# Remodelling a minibinder against a DUF3240 protein

The binder covered a largely helical surface of the DUF3240 domain-containing protein from *Metallibacterium scheffleri*, where alanines and valines lay among charged side chains and nearby loops offered backbone groups for hydrogen bonding. The 89-residue minibinder met this surface mainly with its β-strands.

Target sequence: MNHDTDTLQLVLIAPRAVEDALLDALLTAQPALGGFSTLRIDGHAEDFRRASVRELVRGRIERTQFTLVLPTARVAQLLDALGTQFKGAGLHWWTTPVNDHGRLA

Starting binder sequence: STYKLEAAATEENDGNFFFAAKFVDLDTGEINVLLISLVGGYATVMLVLNGEEASRYFKYDPEKDSAEAIIEKIIELIKELFKELEENN

The two are predicted to dock like this:
Amino acid sequence: MNHDTDTLQLVLIAPRAVEDALLDALLTAQPALGGFSTLRIDGHAEDFRRASVRELVRGRIERTQFTLVLPTARVAQLLDALGTQFKGAGLHWWTTPVNDHGRLA
Amino acid sequence: STYKLEAAATEENDGNFFFAAKFVDLDTGEINVLLISLVGGYATVMLVLNGEEASRYFKYDPEKDSAEAIIEKIIELIKELFKELEENN
């Protein structure tokens, strides 16, 4: 049975400077998003020290990945809201279909 | 410690504002970073000092909060971050 029309994995990539703002926006989103995960995909303090100030203000260094599993309609609504609120902030995203999902216990 | 500014840059787009500065601790030679963003109704301040990182943020209302008030709060957060990271060393 095909479940991919109902559920997507959404990945959001944010520059480090936008991370706190995006995290708070996701935690306070309406309707609530439920659980999601974050992963730092760039290096640590050393990456900031090696980058030029131009690279830092352009959001090219220190990206954070946010991963959410949501209904397809909710992903569309969320991307529209974030695209408005965070226009120009350097957010990237993609989706993949989720064939099956659930909780164990 | 005594710090020397080495470089700074700003970027503005779509009503957003970004600022980065690199500065050197003249006593240790360490390169430190201050990063500030105004995006999505959030002000975020991040400091890398002596290899450690910390950040603070607050939400603001562009229609109600003056630029002066936002800047004053940002300065307070910068001072808090310096105090936190210097006291941890």

All structures, and all gains, losses and ties, were estimated by computation rather than measured. At each step, a script made one or more replacements in the working design, meaning the best binder up to that point.

## Step 1: E11D

Binder Glu11, on the first strand, rested against target Val57 and was shortened to aspartate. The variant came out level in the prediction and was not kept. Asp11 still reached Val57, which suggested that this contact did not need the extra methylene group.

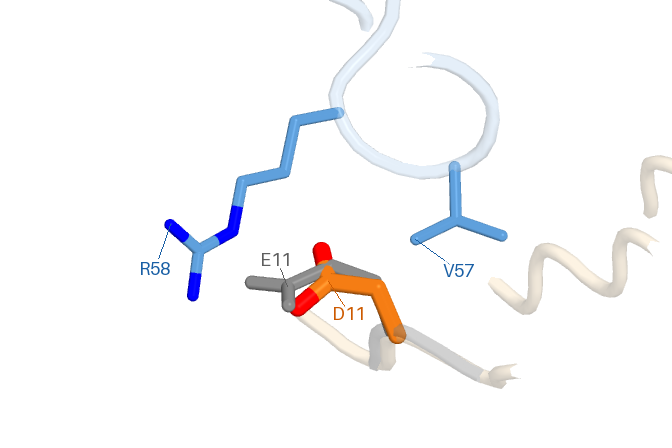
E11D near target Val57 and Arg58, with the old side chain in gray, the new one in orange and target residues in blue. Here and below, any dashes link polar atoms that lie close in one sampled model; the description keeps to bonds found in a majority of the models.

## Step 2: Y42N

On the fourth strand, binder Tyr42 lay against target Ala21 and Asp24 and hydrogen-bonded to the latter. Replacing it with asparagine put the design far behind in the prediction. The binder could no longer be placed reliably on the target. Asparagine can form hydrogen bonds, but probably lacked the reach and broad surface of the tyrosine.

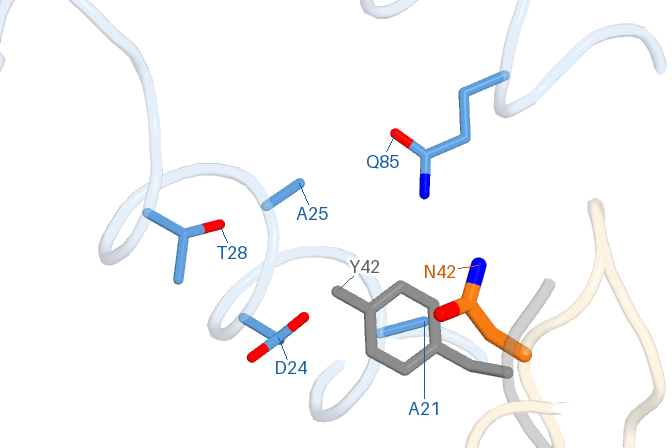
Y42N beside target Ala21, Asp24 and Ala25.

## Step 3: N16Y, A21W and M46D

Before these replacements, binder Asn16 hydrogen-bonded to the backbone of target Lys87, binder Ala21 grazed target Val53, and binder Met46 lay against target Arg16 and Phe48. The combination fell far behind, with no dependable binding position predicted. Either the added aromatic bulk or a charge in place of methionine could have been responsible.

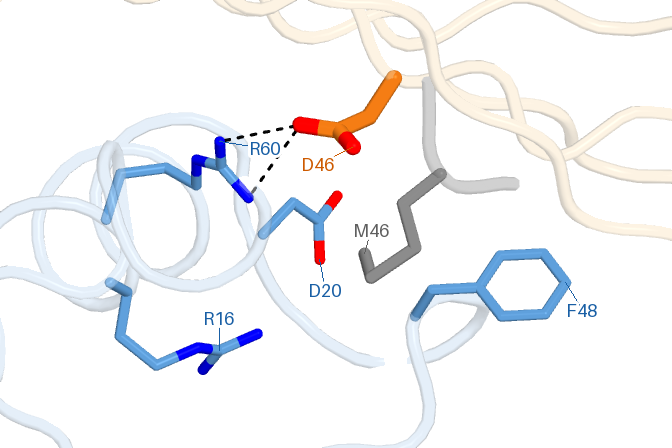
M46D among target Arg16, Asp20, Phe48 and Arg60.

## Step 4: Y57F

Binder Tyr57, on the fifth strand, contacted target Asp20 and Asp24 and hydrogen-bonded to Asp24. Removing its hydroxyl left the prediction about even, and tyrosine stayed. Phe57 touched both aspartates without the hydrogen bond, so that bond appeared to contribute little.

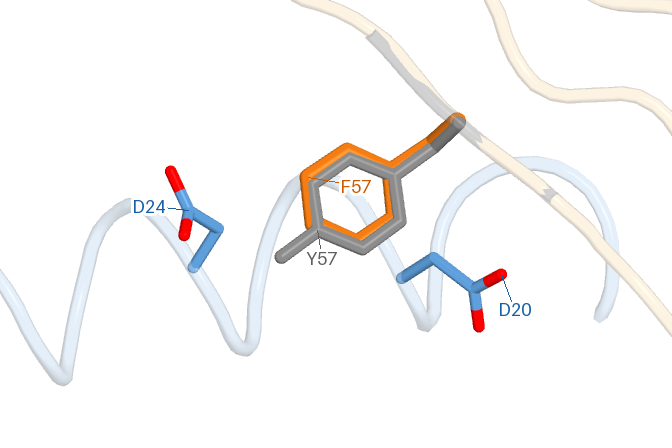
Y57F next to target Asp20 and Asp24.

## Step 5: F19I

Isoleucine replaced binder Phe19, a second-strand residue that only brushed target Val57. The predicted result was a tie, leaving the working design unchanged. Ile19 made the same marginal contact, so the position probably mattered little to the interface.

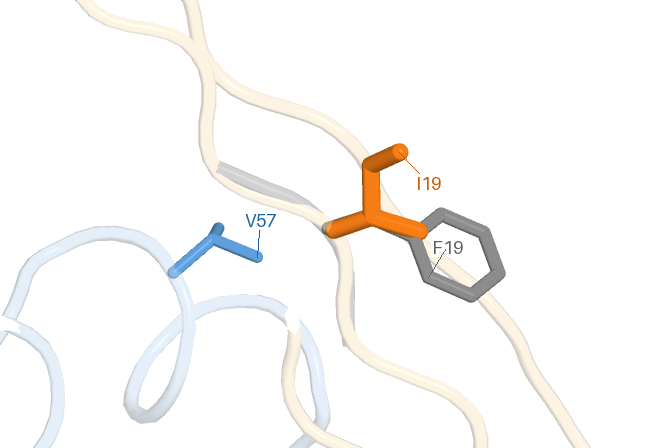
F19I with target Val57.

## Step 6: D14S, Y42R and E53Y

Binder Asp14 sat in a loop against target Lys87 and Gly88, binder Tyr42 covered target Ala21 and Asp24, and binder Glu53 formed a salt bridge with target Arg16. With all three replaced, the variant came out far behind in the prediction. No convincing complex emerged. Step 2 made the loss of Tyr42 a plausible cause, although removing the salt bridge may have added to it.

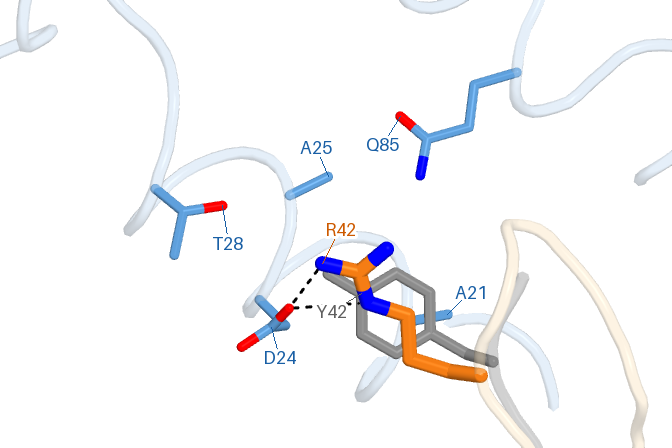
Y42R near target Ala21, Asp24 and Thr28.

## Step 7: Y57M

Binder Tyr57, whose ring met target Asp20 and Asp24, was this time changed to methionine. Neither design came out clearly ahead, so tyrosine again remained. Met57 touched both aspartates and also target Ala21. Together with step 4, this suggested that a sizeable side chain could serve here without being aromatic or hydrogen-bonded.

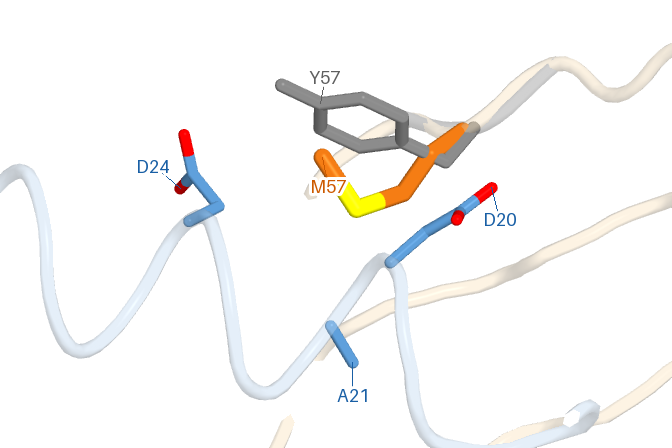
Y57M beside target Asp20, Ala21 and Asp24.

## Step 8: V33H

On the third strand, binder Val33 nestled against target Phe48 and Arg49. Histidine in its place came out ahead in the prediction, and V33H entered the working design.

His33 lay against target Arg58 and hydrogen-bonded to it, and the binder shifted on the target. Binder Glu11 gained a hydrogen bond to the backbone of target Val53, binder Asp14 a salt bridge with target Lys87, and binder Phe18 contact with target Arg54. Some first-strand packing against target Val53 and Val57 was lost. A neutral histidine ring can accept a hydrogen bond and stack against arginine, which valine's side chain cannot, but the benefit may have come from the whole rearrangement.

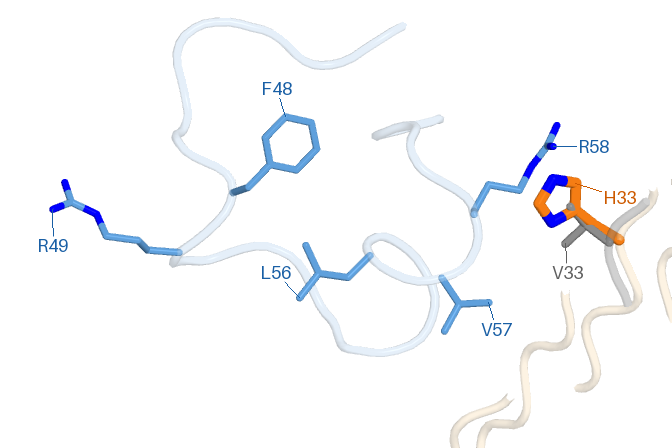
V33H with target Phe48, Arg49 and Arg58.

## Step 9: L35I, V39T and V48N

Binder Val39 occupied a nonpolar patch formed by target Val18, Phe86 and Ala89. Binder Leu35 and Val48 both skimmed target Arg58, and the leucine also target Ala17. The three replacements left the variant far behind in the prediction.

Thr39 kept the same neighbours, Ile35 remained marginal, and Asn48 had no consistent partner. Binder Glu11 traded its backbone hydrogen bond for other contacts, and the salt bridge to target Lys87 disappeared. A hydroxyl in the nonpolar patch may have been costly, though V39T was not tested alone.

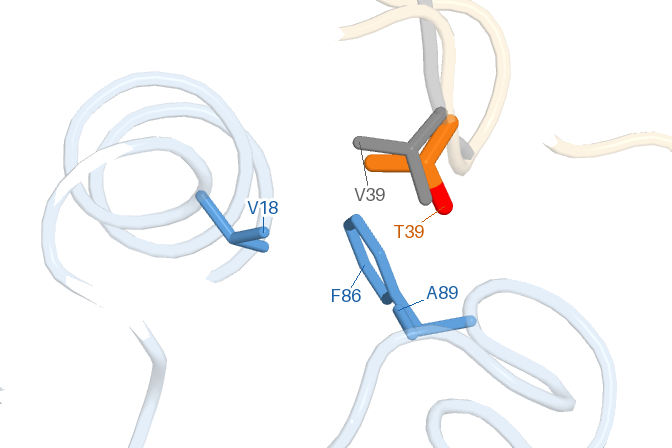
V39T among target Val18, Phe86 and Ala89.

## Step 10: N16Q, F18W and Y42F

Binder Asn16 bonded to the backbone of target Lys87, and binder Phe18 leaned on target Arg54. Binder Tyr42 now touched target Ala21, Asp24 and Phe86, with hydrogen bonds to Asp24 and the Ala25 backbone. The prediction placed this variant far behind and left its docking uncertain. Each replacement preserved much of the original chemistry, so exact length, ring size or the tyrosine hydroxyl presumably mattered.

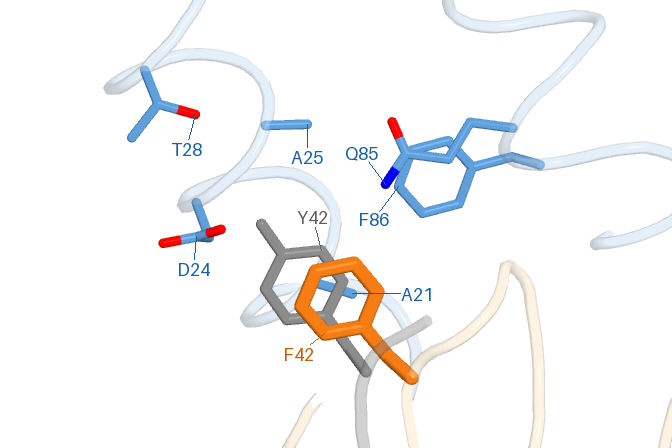
Y42F near target Ala21, Asp24, Ala25 and Phe86.

## Step 11: S37E, G40S and E53W

Binder Ser37 lightly touched target Ala17, the backbone of binder Gly40 hydrogen-bonded to target Gln85, and binder Glu53 paired with target Arg16 while lying near the like-charged target Glu62. This combination finished far behind, without a trustworthy modelled complex. Tryptophan could not keep the salt bridge, and serine may have strained a loop shape suited to glycine.

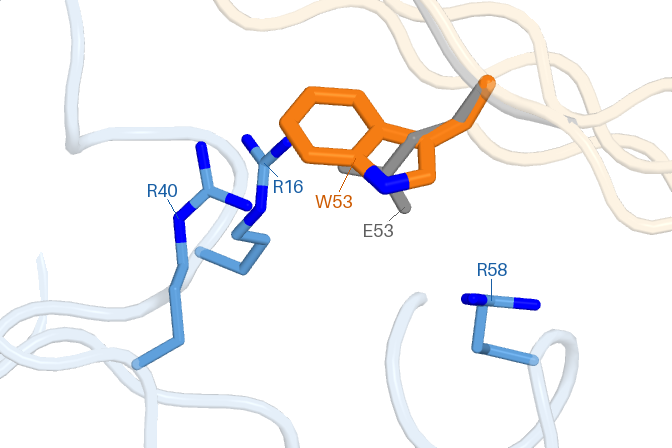
E53W, overlaid on the earlier design's pose, with target Arg16, Arg40 and Arg58.

## Step 12: N13E, H33V and G40K

Binder Asn13, His33 and Gly40 contacted target Gly88, Arg58 and Gln85, respectively. Replacing them sent the design far behind in the prediction, and its position on the target became unclear. H33V undid the earlier gain, but the starting binder had docked with valine there, so the new charges or the loss of glycine probably contributed.

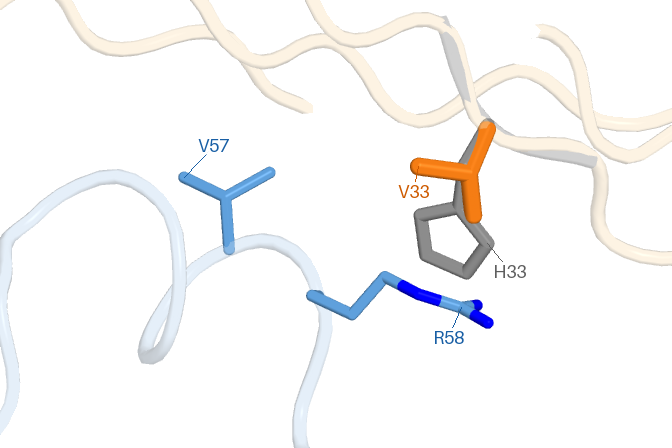
H33V, superimposed on the earlier design's pose, beside target Val57 and Arg58.

## Step 13: T44V

Binder Thr44, on the fourth strand, made only glancing contact with target Ala17, Asp20 and Ala21. Valine came out ahead in the prediction and joined His33 in the working design.

Val44 settled against target Asp20 and Ala21, although binder Asp14 lost its salt bridge and binder Val39 its contact with target Phe86. The replacement exchanged a hydroxyl for a methyl group with little change in shape, which probably suited the alanine and the carbon portion of the aspartate.

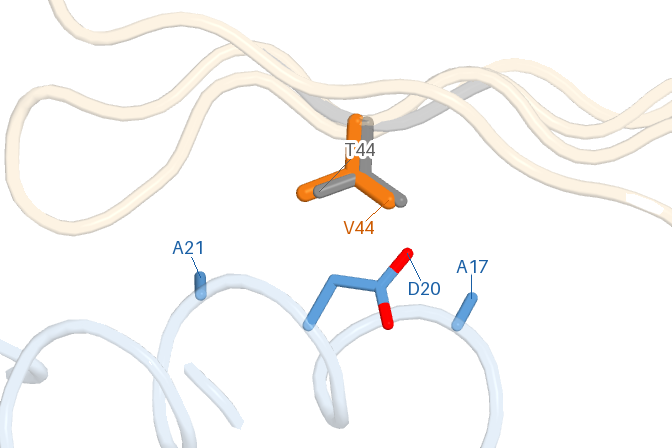
T44V facing target Ala17, Asp20 and Ala21.

## Step 14: H33V, Y42K and E53P

Binder His33 engaged target Arg58, binder Tyr42 the surface around target Asp24, and binder Glu53 target Arg16. The variant trailed far behind in the prediction, and no reliable arrangement was found. Several polar links had been removed together, and proline, lacking a backbone amide hydrogen, may also have disturbed the fifth strand.

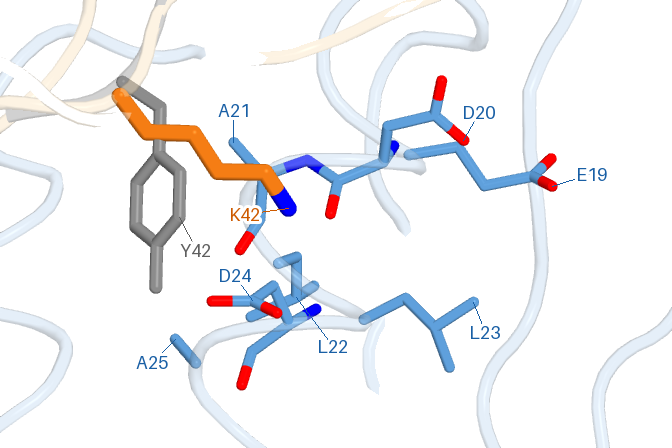
Y42K, overlaid on the earlier design's pose, along target Glu19 to Ala25.

## Step 15: K59I

Binder Lys59, on the fifth strand, had no persistent contact with the target. Its replacement by isoleucine came out far behind in the prediction. Ile59 only grazed target Asp24, but the binder moved, and its Glu11, Phe18 and Ala20 lost hold of target Arg54 as contacts with target Val53 and Val57 returned. That movement may have caused the decline; the local contacts did not explain why it occurred.

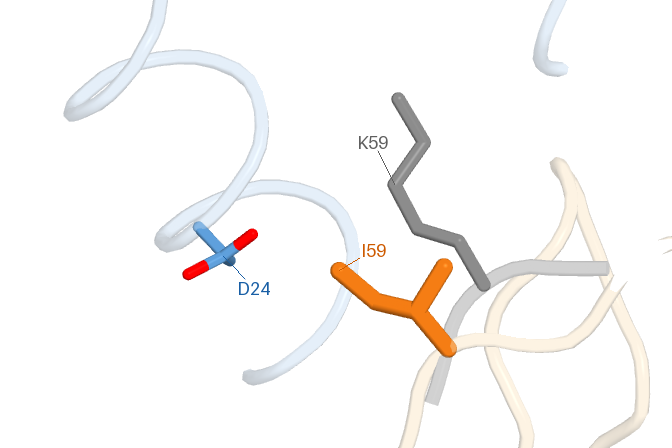
K59I with target Asp24.

## Step 16: E11M, K22E and Y57F

Binder Glu11 now held both the backbone of target Val53 and, through a salt bridge, target Arg54. Binder Lys22 brushed target Val57, and binder Tyr57 hydrogen-bonded to target Asp24. Together the replacements came out behind in the prediction.

Met11 lay against target Val57 and Arg58, Glu22 found no regular partner, and Phe57 kept the ring's packing. Binder Phe18 and Ala20 left target Arg54, and binder His33 lost its packing against target Arg58. Because Y57F alone had been neutral, albeit in the earlier pose, losing Glu11 seemed a likelier cause.

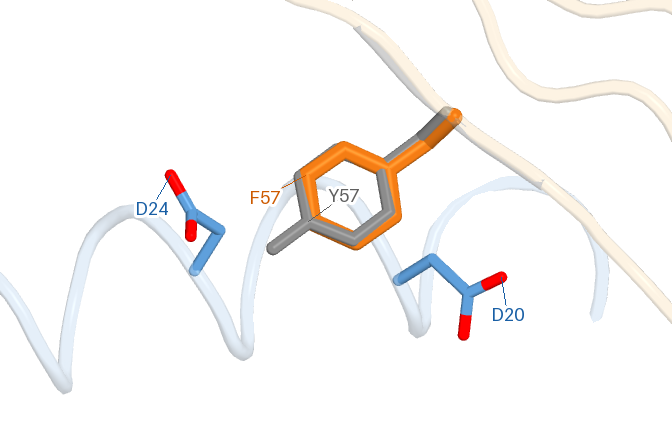
Y57F beside target Asp20 and Asp24.

## Step 17: A20M, L35S and V48W

Binder Ala20, on the second strand, touched target Arg54 and Val57, while binder Leu35 and Val48 scarcely reached target Ala17 and Arg58, respectively. The variant came out ahead in the prediction, and all three replacements were kept.

Met20 extended across target Arg54, Val57 and Arg58, and Trp48 also pressed against Arg58. Ser35 remained peripheral, while binder Met46 gained contact with target Ala17. The larger side chains probably filled space around Arg58, whose flat guanidinium group suits an aromatic neighbour, but no single replacement could be credited.

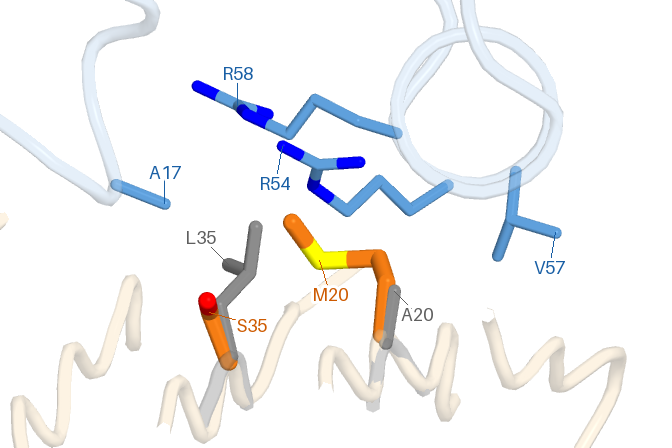
A20M and L35S with target Ala17, Arg54, Val57 and Arg58.

## The final design

The best design carried A20M, V33H, L35S, T44V and V48W. It came out far ahead of the starting binder in the prediction, with a confidently modelled interface.

Final binder sequence: STYKLEAAATEENDGNFFFMAKFVDLDTGEINHLSISLVGGYAVVMLWLNGEEASRYFKYDPEKDSAEAIIEKIIELIKELFKELEENN

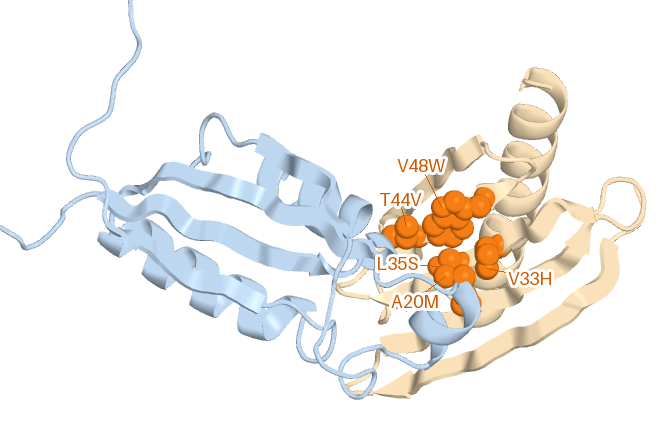
The whole final complex, with the target in pale blue, the binder in pale orange and side chains that differ from the start as orange spheres.

## What the predictions favored

Along the target helix bearing Asp20 and Asp24, the predictions favored tyrosine at binder position 42 and nonpolar valine at 44, while position 57 accepted tyrosine, phenylalanine or methionine in the starting pose. Around target Arg54 to Arg58, they favored histidine at binder position 33 and, as a set with Ser35, the larger Met20 and Trp48.

The favored binder also kept glutamates at 11 and 53 opposite target arginines, Phe18 against target Arg54, valine at 39 in the nonpolar patch, and the hydrogen bonds of its Asn16 and Gly40. Evidence for these was weaker because it came from combined replacements.

The predictions argued against replacing binder Tyr42, since every variant lacking it fell far behind, and against combinations that removed salt bridges or made nonpolar contacts polar. They also disfavored isoleucine at binder position 59, even though the original lysine had no lasting contact with the target.